Q: What chemical problem does this site on the bacterial S23 ribosomal protein pose for a nanobody? These are the starting sequences.

Target: MGIKRFEDIQAWQKARELVREIYKICNFGELSKDYGLKNQICRASVSCMSNIAEGFTRKSHKDFAHFLDIARGSATEVQSLLYVALDVNYINQHEFDKLYKKAEETISLIAGLTTYLRKDSS

Nanobody: EVQLVESGGGLVQPGGSLRLSCAASGFTFKDYQMSWVRQAPGKGLEWIGRIYYSGATEYNPSLKSLVTISRDNSKNTLYLQMNSLRAEDTATYYCARNALIVNGFDYWGQGTTVTVSS

A: The site is mostly helical and mixes lysines and glutamates with small and hydrophobic residues, so a binder must cover nonpolar surface while accommodating both charges. All structures and binding effects here are model predictions, not experimental findings. Numbering is sequential along each chain, without an antibody scheme, and each design is compared with the template, the best design so far.

Q: What does R50Y do in the binder's CDR2?

A: R50 hydrogen-bonds to target Q10 and lies near the like-charged K14. The replacement is predicted to be strongly deleterious, and no reliable binding mode emerges. A rigid ring may be unable to reproduce arginine's flexible polar reach.

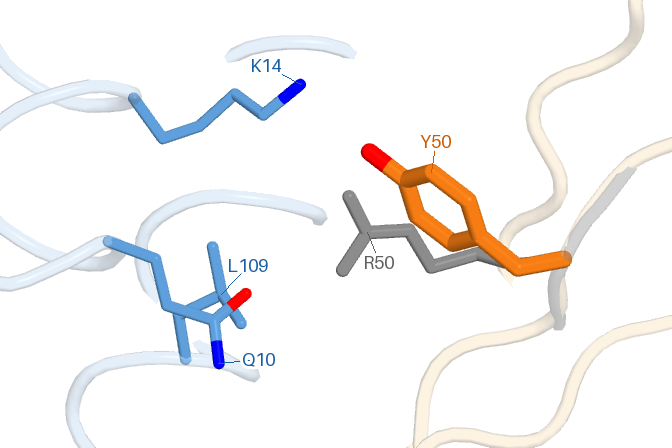
R50Y laid onto the template's pose near target Q10, K14 and L109, with the old side chain gray, the new one orange and target residues blue. Each close-up shows one of several predicted models, with close polar atoms joined by dashes; some don't hold up in repeat predictions, and the text doesn't count them.

Q: What about L100F in CDR3?

A: L100 rests against target G112 and Y116 and makes a backbone hydrogen bond to Q10. The replacement is predicted to be neutral. Phenylalanine keeps those contacts, although binder I101 loses touch with target L113.

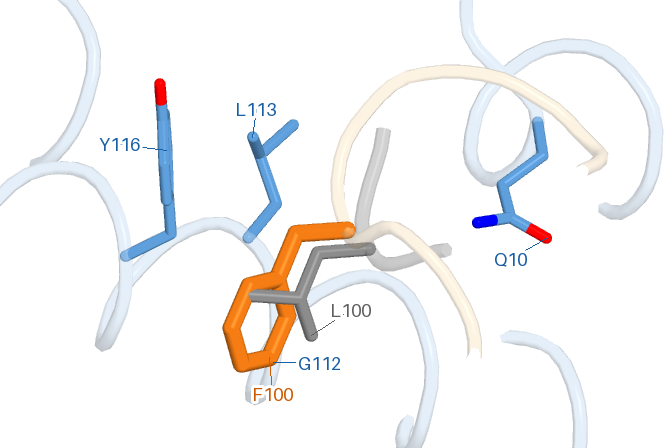
L100F beside target Q10, G112, L113 and Y116.

Q: And L100Y?

A: Starting from the same leucine contacts, the modelled interaction is essentially unchanged. Tyrosine preserves them, and binder Y53 gains packing and a hydrogen bond at the target's G112 backbone, while binder I101 leaves target L113. Position 100 seems to accept various large side chains.

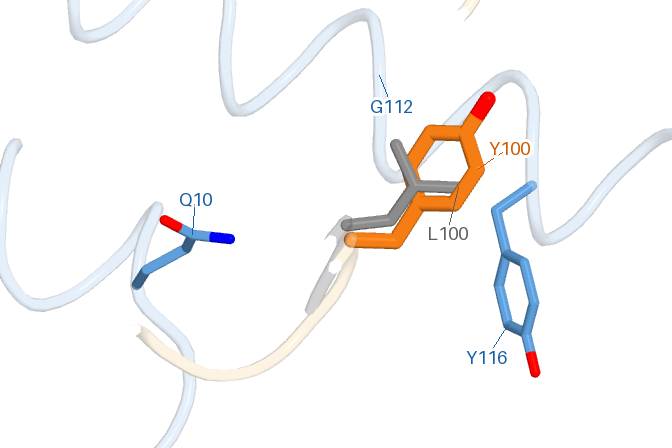
L100Y beside target Q10, G112 and Y116.

Q: How does the neighboring I101F fare?

A: Binder I101 nestles among target M1, I3, L113 and Y116, and its backbone pairs with that of Q10. The result is a predicted loss. The pose becomes uncertain, perhaps because the ring fits this hydrophobic patch less well.

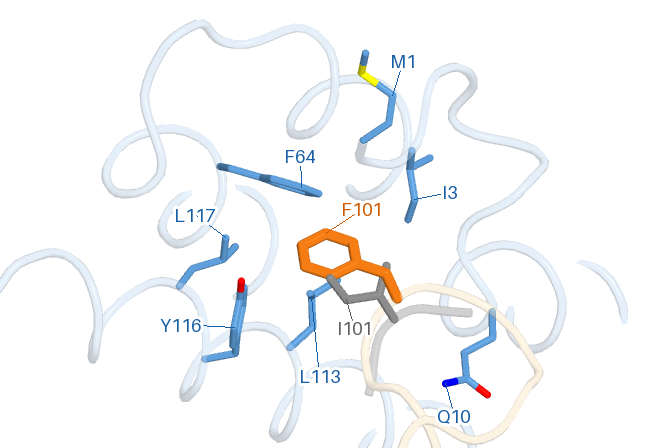
I101F among target M1, I3, Q10, F64, L113 and Y116.

Q: What happens with D31H in CDR1?

A: D31 only grazes target G112 and T115. Histidine is disfavored by the calculation, with no dependable placement of the binder. Such light contacts do not explain the loss, though the negative charge may matter.

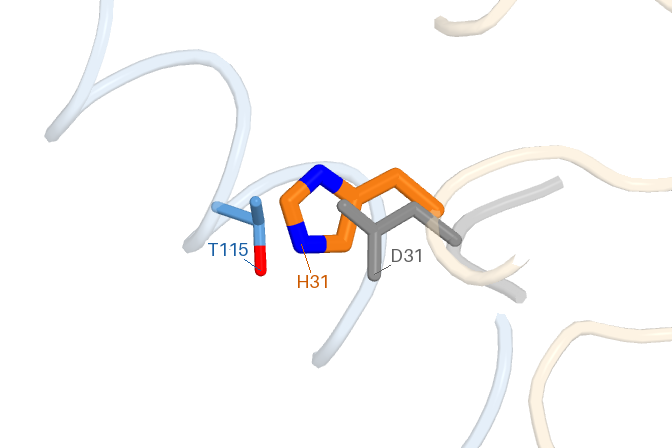
D31H beside target T115.

Q: And Q33H, in the same loop?

A: Q33 makes only glancing contact with target S108 and L109. The modelled interaction gets much stronger, and this design becomes the template. H33 packs against target S108 and binder E58 gains packing on target E105, while binder V102 leaves target I3. The compact ring plausibly sits against the helix better than flexible glutamine.

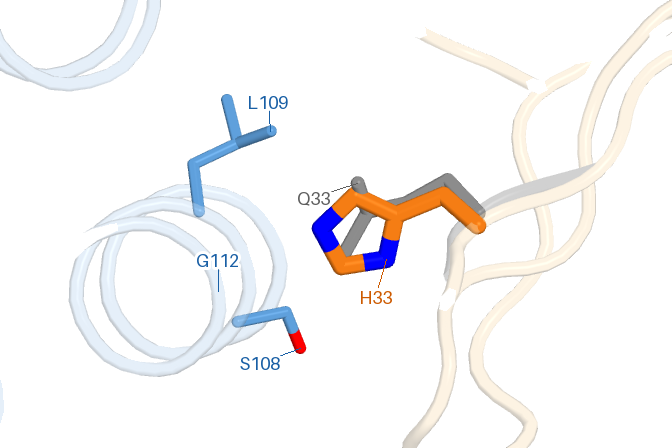
Q33H beside target S108, L109 and G112.

Q: What does E58Y do on this template?

A: E58, in CDR2, forms a salt bridge with target K14 and lies against E105 despite their like charges. Tyrosine is computed to be highly unfavorable. No convincing pose remains, and the likely costs are the missing salt bridge and the added bulk.

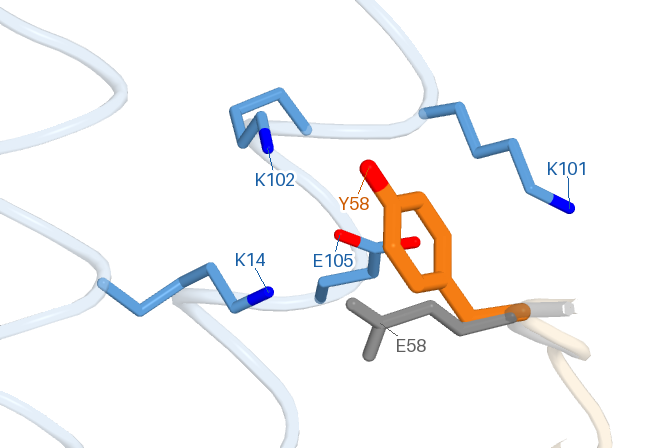
E58Y laid onto the template's pose near target K14, K101, K102 and E105.

Q: How about Y52K+S54T in CDR2?

A: Y52 covers target E105, S108 and L109, and in this template S54 hydrogen-bonds to target S108. The pair brings a large predicted loss. The binder adopts another pose, with K52 hydrogen-bonding to the backbone of target Y116 and K119, and T54 brushing target R118. Losing the aromatic ring may be responsible, but the two effects cannot be separated.

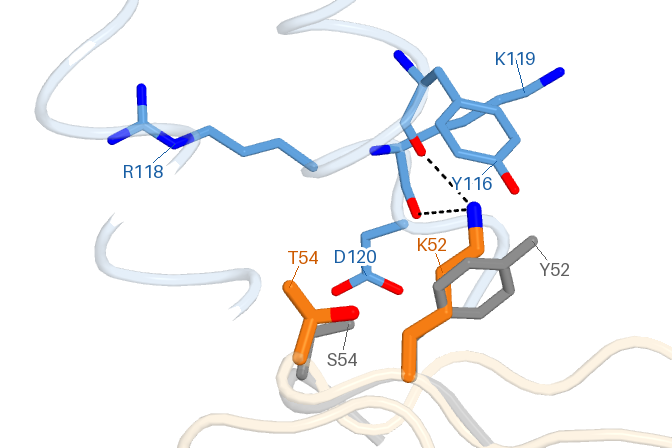
Y52K+S54T, with the old binder laid onto the new pose, near target Y116, R118, K119 and D120.

Q: What about E58H?

A: This again replaces the binder's partner for target K14, and the modelled interaction gets weaker. H58 packs against target E105 and hydrogen-bonds to it, and binder R50 is no longer close to target K14. These changes apparently fail to repay the salt bridge, although histidine costs less than tyrosine.

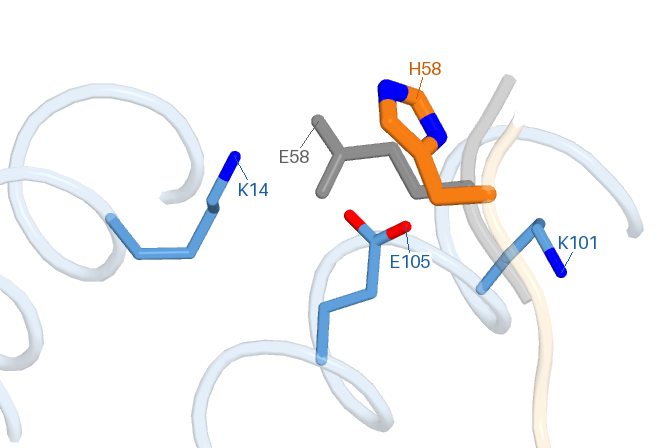
E58H beside target K14, K101 and E105.

Q: How does I101F behave with H33 present?

A: Here binder I101 touches target M1, I3 and Y116 and keeps its backbone bond to Q10. The replacement is again predicted to be deleterious. F101 retains that bond and target I3 and Y116, reaching F64 and L113 but leaving M1, while binder V102 regains target I3. Shape may matter more here than touching additional residues.

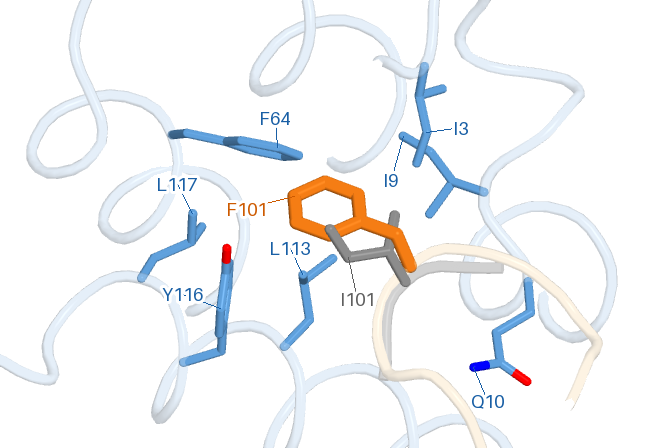
I101F among target I3, Q10, F64, L113 and Y116.

Q: What does Y53F do?

A: Y53, in CDR2, leans on target S108 and A111. Removing its hydroxyl is computed to make little difference. F53 contacts target A111 and G112, suggesting that the ring can shift and the hydroxyl is dispensable.

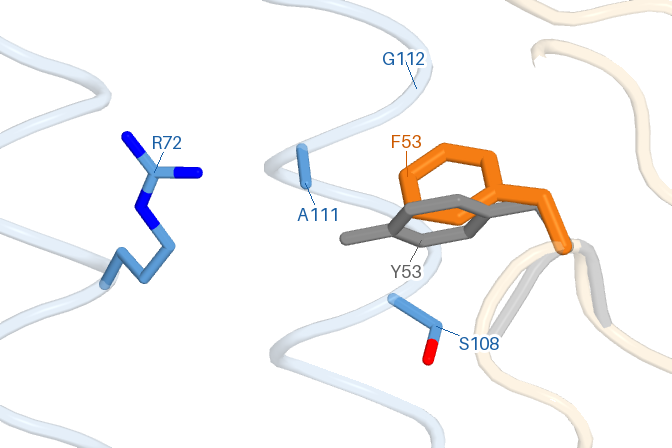
Y53F beside target R72, S108, A111 and G112.

Q: And A56R?

A: A56, also in CDR2, sits against target E104. Arginine is strongly disfavored by the calculation. The binder relocates, with R56 forming a salt bridge to target E95, touching N92 and hydrogen-bonding to the Y90 backbone. Arginine may be too long for the original spot, despite the opposite charge there.

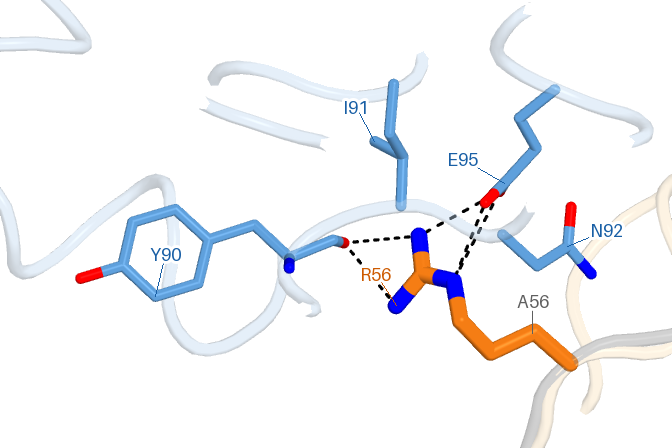
A56R, with the old binder laid onto the new pose, near target Y90, N92 and E95.

Q: What happens with R50N?

A: In this template, binder R50's notable feature is its proximity to the positive target K14. Asparagine gives a large predicted loss and no settled pose. Since tyrosine also fares badly, arginine's length or charge probably contributes something that its contacts do not reveal.

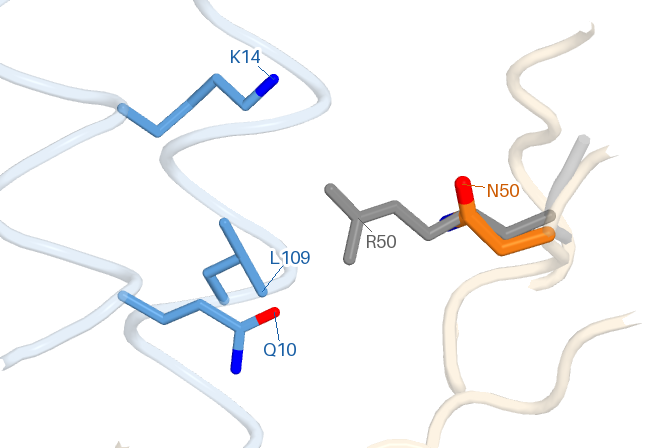
R50N near target Q10, K14 and L109.

Q: How does Y52E fare?

A: It removes the binder ring lying across target E105, S108 and L109. The modelled interaction gets much weaker, and the binder cannot be placed reliably. Glutamate probably sacrifices packing while bringing a negative charge toward target E105.

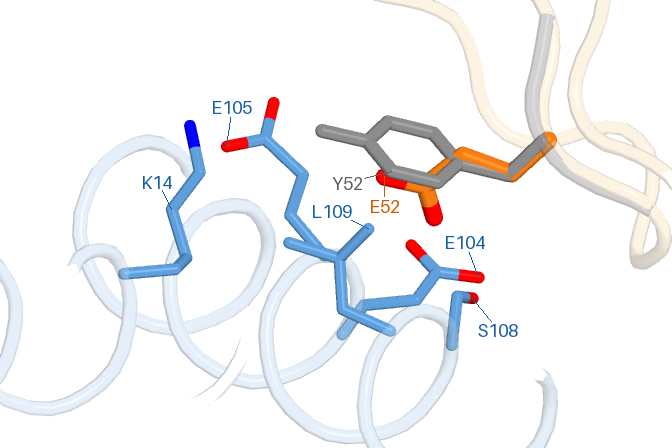
Y52E laid onto the template's pose near target E104, E105, S108 and L109.

Q: What about Y52K+E58H?

A: Binder Y52 supplies that same packing, and E58 the salt bridge to target K14. The combination is computed to be very unfavorable, with no trustworthy pose. E58H alone costs less, which suggests that replacing the tyrosine adds to the damage.

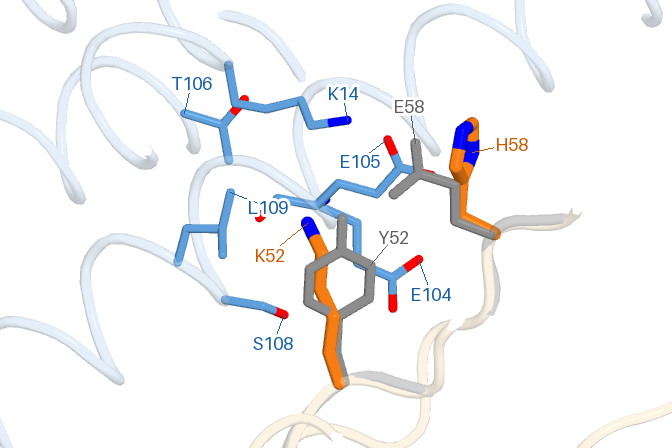
Y52K+E58H laid onto the template's pose near target K14, E105, S108 and L109.

Q: And A56V?

A: Binder A56 offers only a methyl group to target E104. Valine is predicted to be beneficial and joins H33 in the template. It contacts the same glutamate, and its short branched side chain probably covers that residue's nonpolar stem better without needing as much room as arginine.

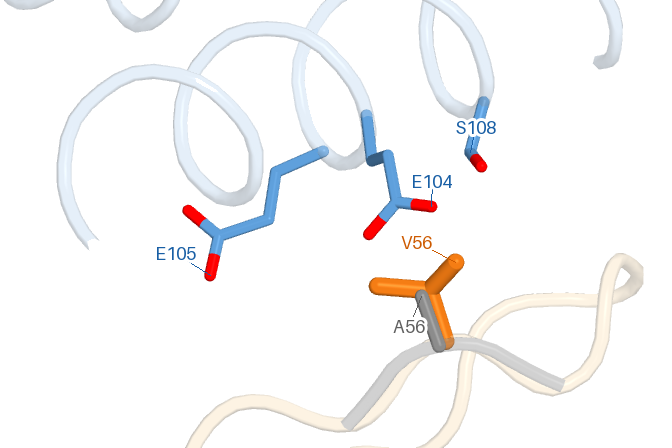
A56V beside target E104, E105 and S108.

Q: What does Y53H+A99D do?

A: Binder Y53 touches target S108 and A111, while A99 in CDR3 makes a backbone hydrogen bond to target Q10. The pair is favored by the calculation, and both replacements enter the template. H53 keeps only S108, and D99 keeps the bond to Q10. Binder D31 now packs against target T115 and binder I101 against target L113, while binder L100 loses its bond to Q10. A small resettling of the loops may explain the gain, but neither replacement can take the credit alone.

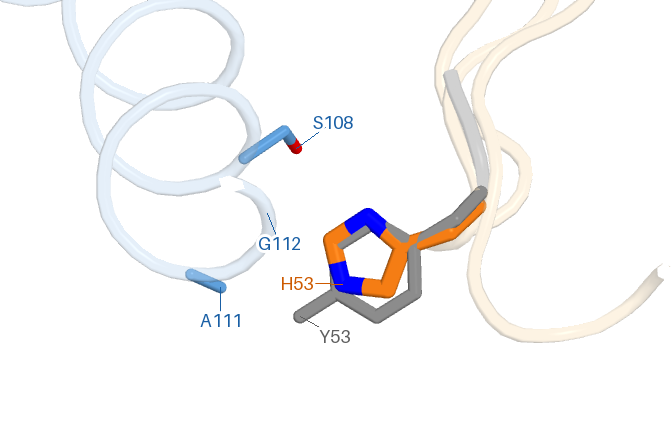
Y53H beside target S108, A111 and G112.

Q: How about V102I in CDR3?

A: V102 holds target Q10 through a backbone hydrogen bond. Isoleucine is predicted to be neutral, so the template keeps valine. The bond persists, as one might expect of a contact that does not use the binder's side chain.

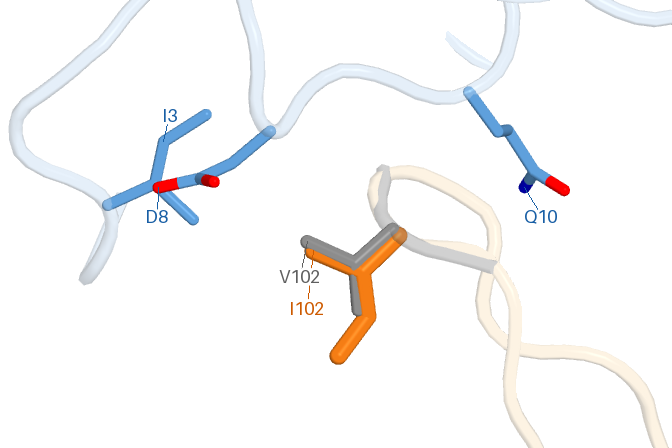
V102I near target I3, D8 and Q10.

Q: And H33F+R50E?

A: Binder H33 rests on target S108, and binder R50 lies near target K14. Together the replacements are predicted to be strongly deleterious, leaving no well-defined pose. That fits the other losses at position 50, but the effect of phenylalanine at 33 remains unknown.

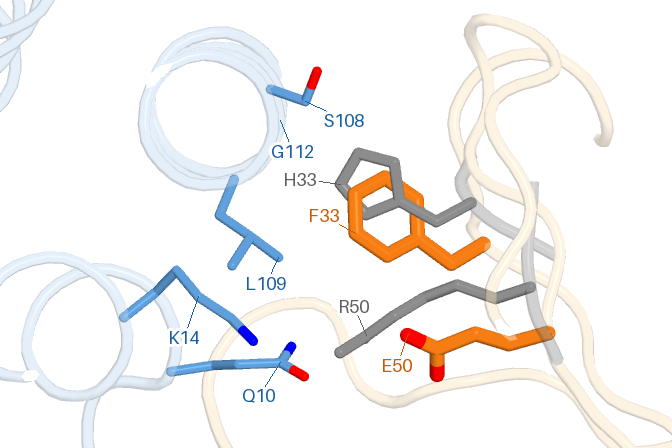
H33F+R50E near target Q10, K14, S108, L109 and G112.

Q: Which design is best overall?

A: It is Q33H+Y53H+A56V+A99D, which has a confidently modelled interface and a large predicted gain over the start.

Its sequence is: EVQLVESGGGLVQPGGSLRLSCAASGFTFKDYHMSWVRQAPGKGLEWIGRIYHSGVTEYNPSLKSLVTISRDNSKNTLYLQMNSLRAEDTATYYCARNDLIVNGFDYWGQGTTVTVSS

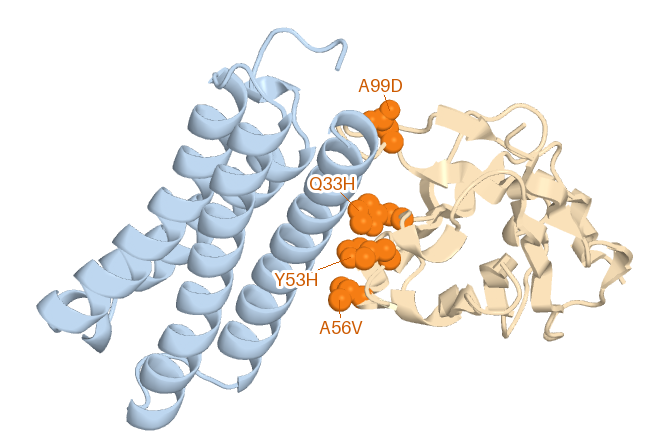
The whole final complex, with the target pale blue, the binder pale orange and the side chains that differ from the start as orange spheres.

Q: What does this target want from a binder?

A: The predictions favor close packing along the target helix from E104 to Y116. On the binder, that means histidine at 33 against target S108, tyrosine at 52 across target E105, S108 and L109, and a compact hydrophobic valine at 56 against target E104. In CDR3, they favor isoleucine at 101 in the patch formed by target M1, I3, L113 and Y116, with backbone hydrogen bonds holding Q10.

They also favor keeping the binder's R50, its E58 for the salt bridge to target K14, and its D31, which pairs with target K119 in the final model. Binder H53 and D99 are supported only as a pair. There is latitude for phenylalanine at 53, phenylalanine or tyrosine at 100, and isoleucine at 102. The calculations argue against a charge in place of the ring at 52, arginine at 56, phenylalanine at 101, and giving up the charged side chains at 31, 50 or 58, even where a like charge on the target lies nearby.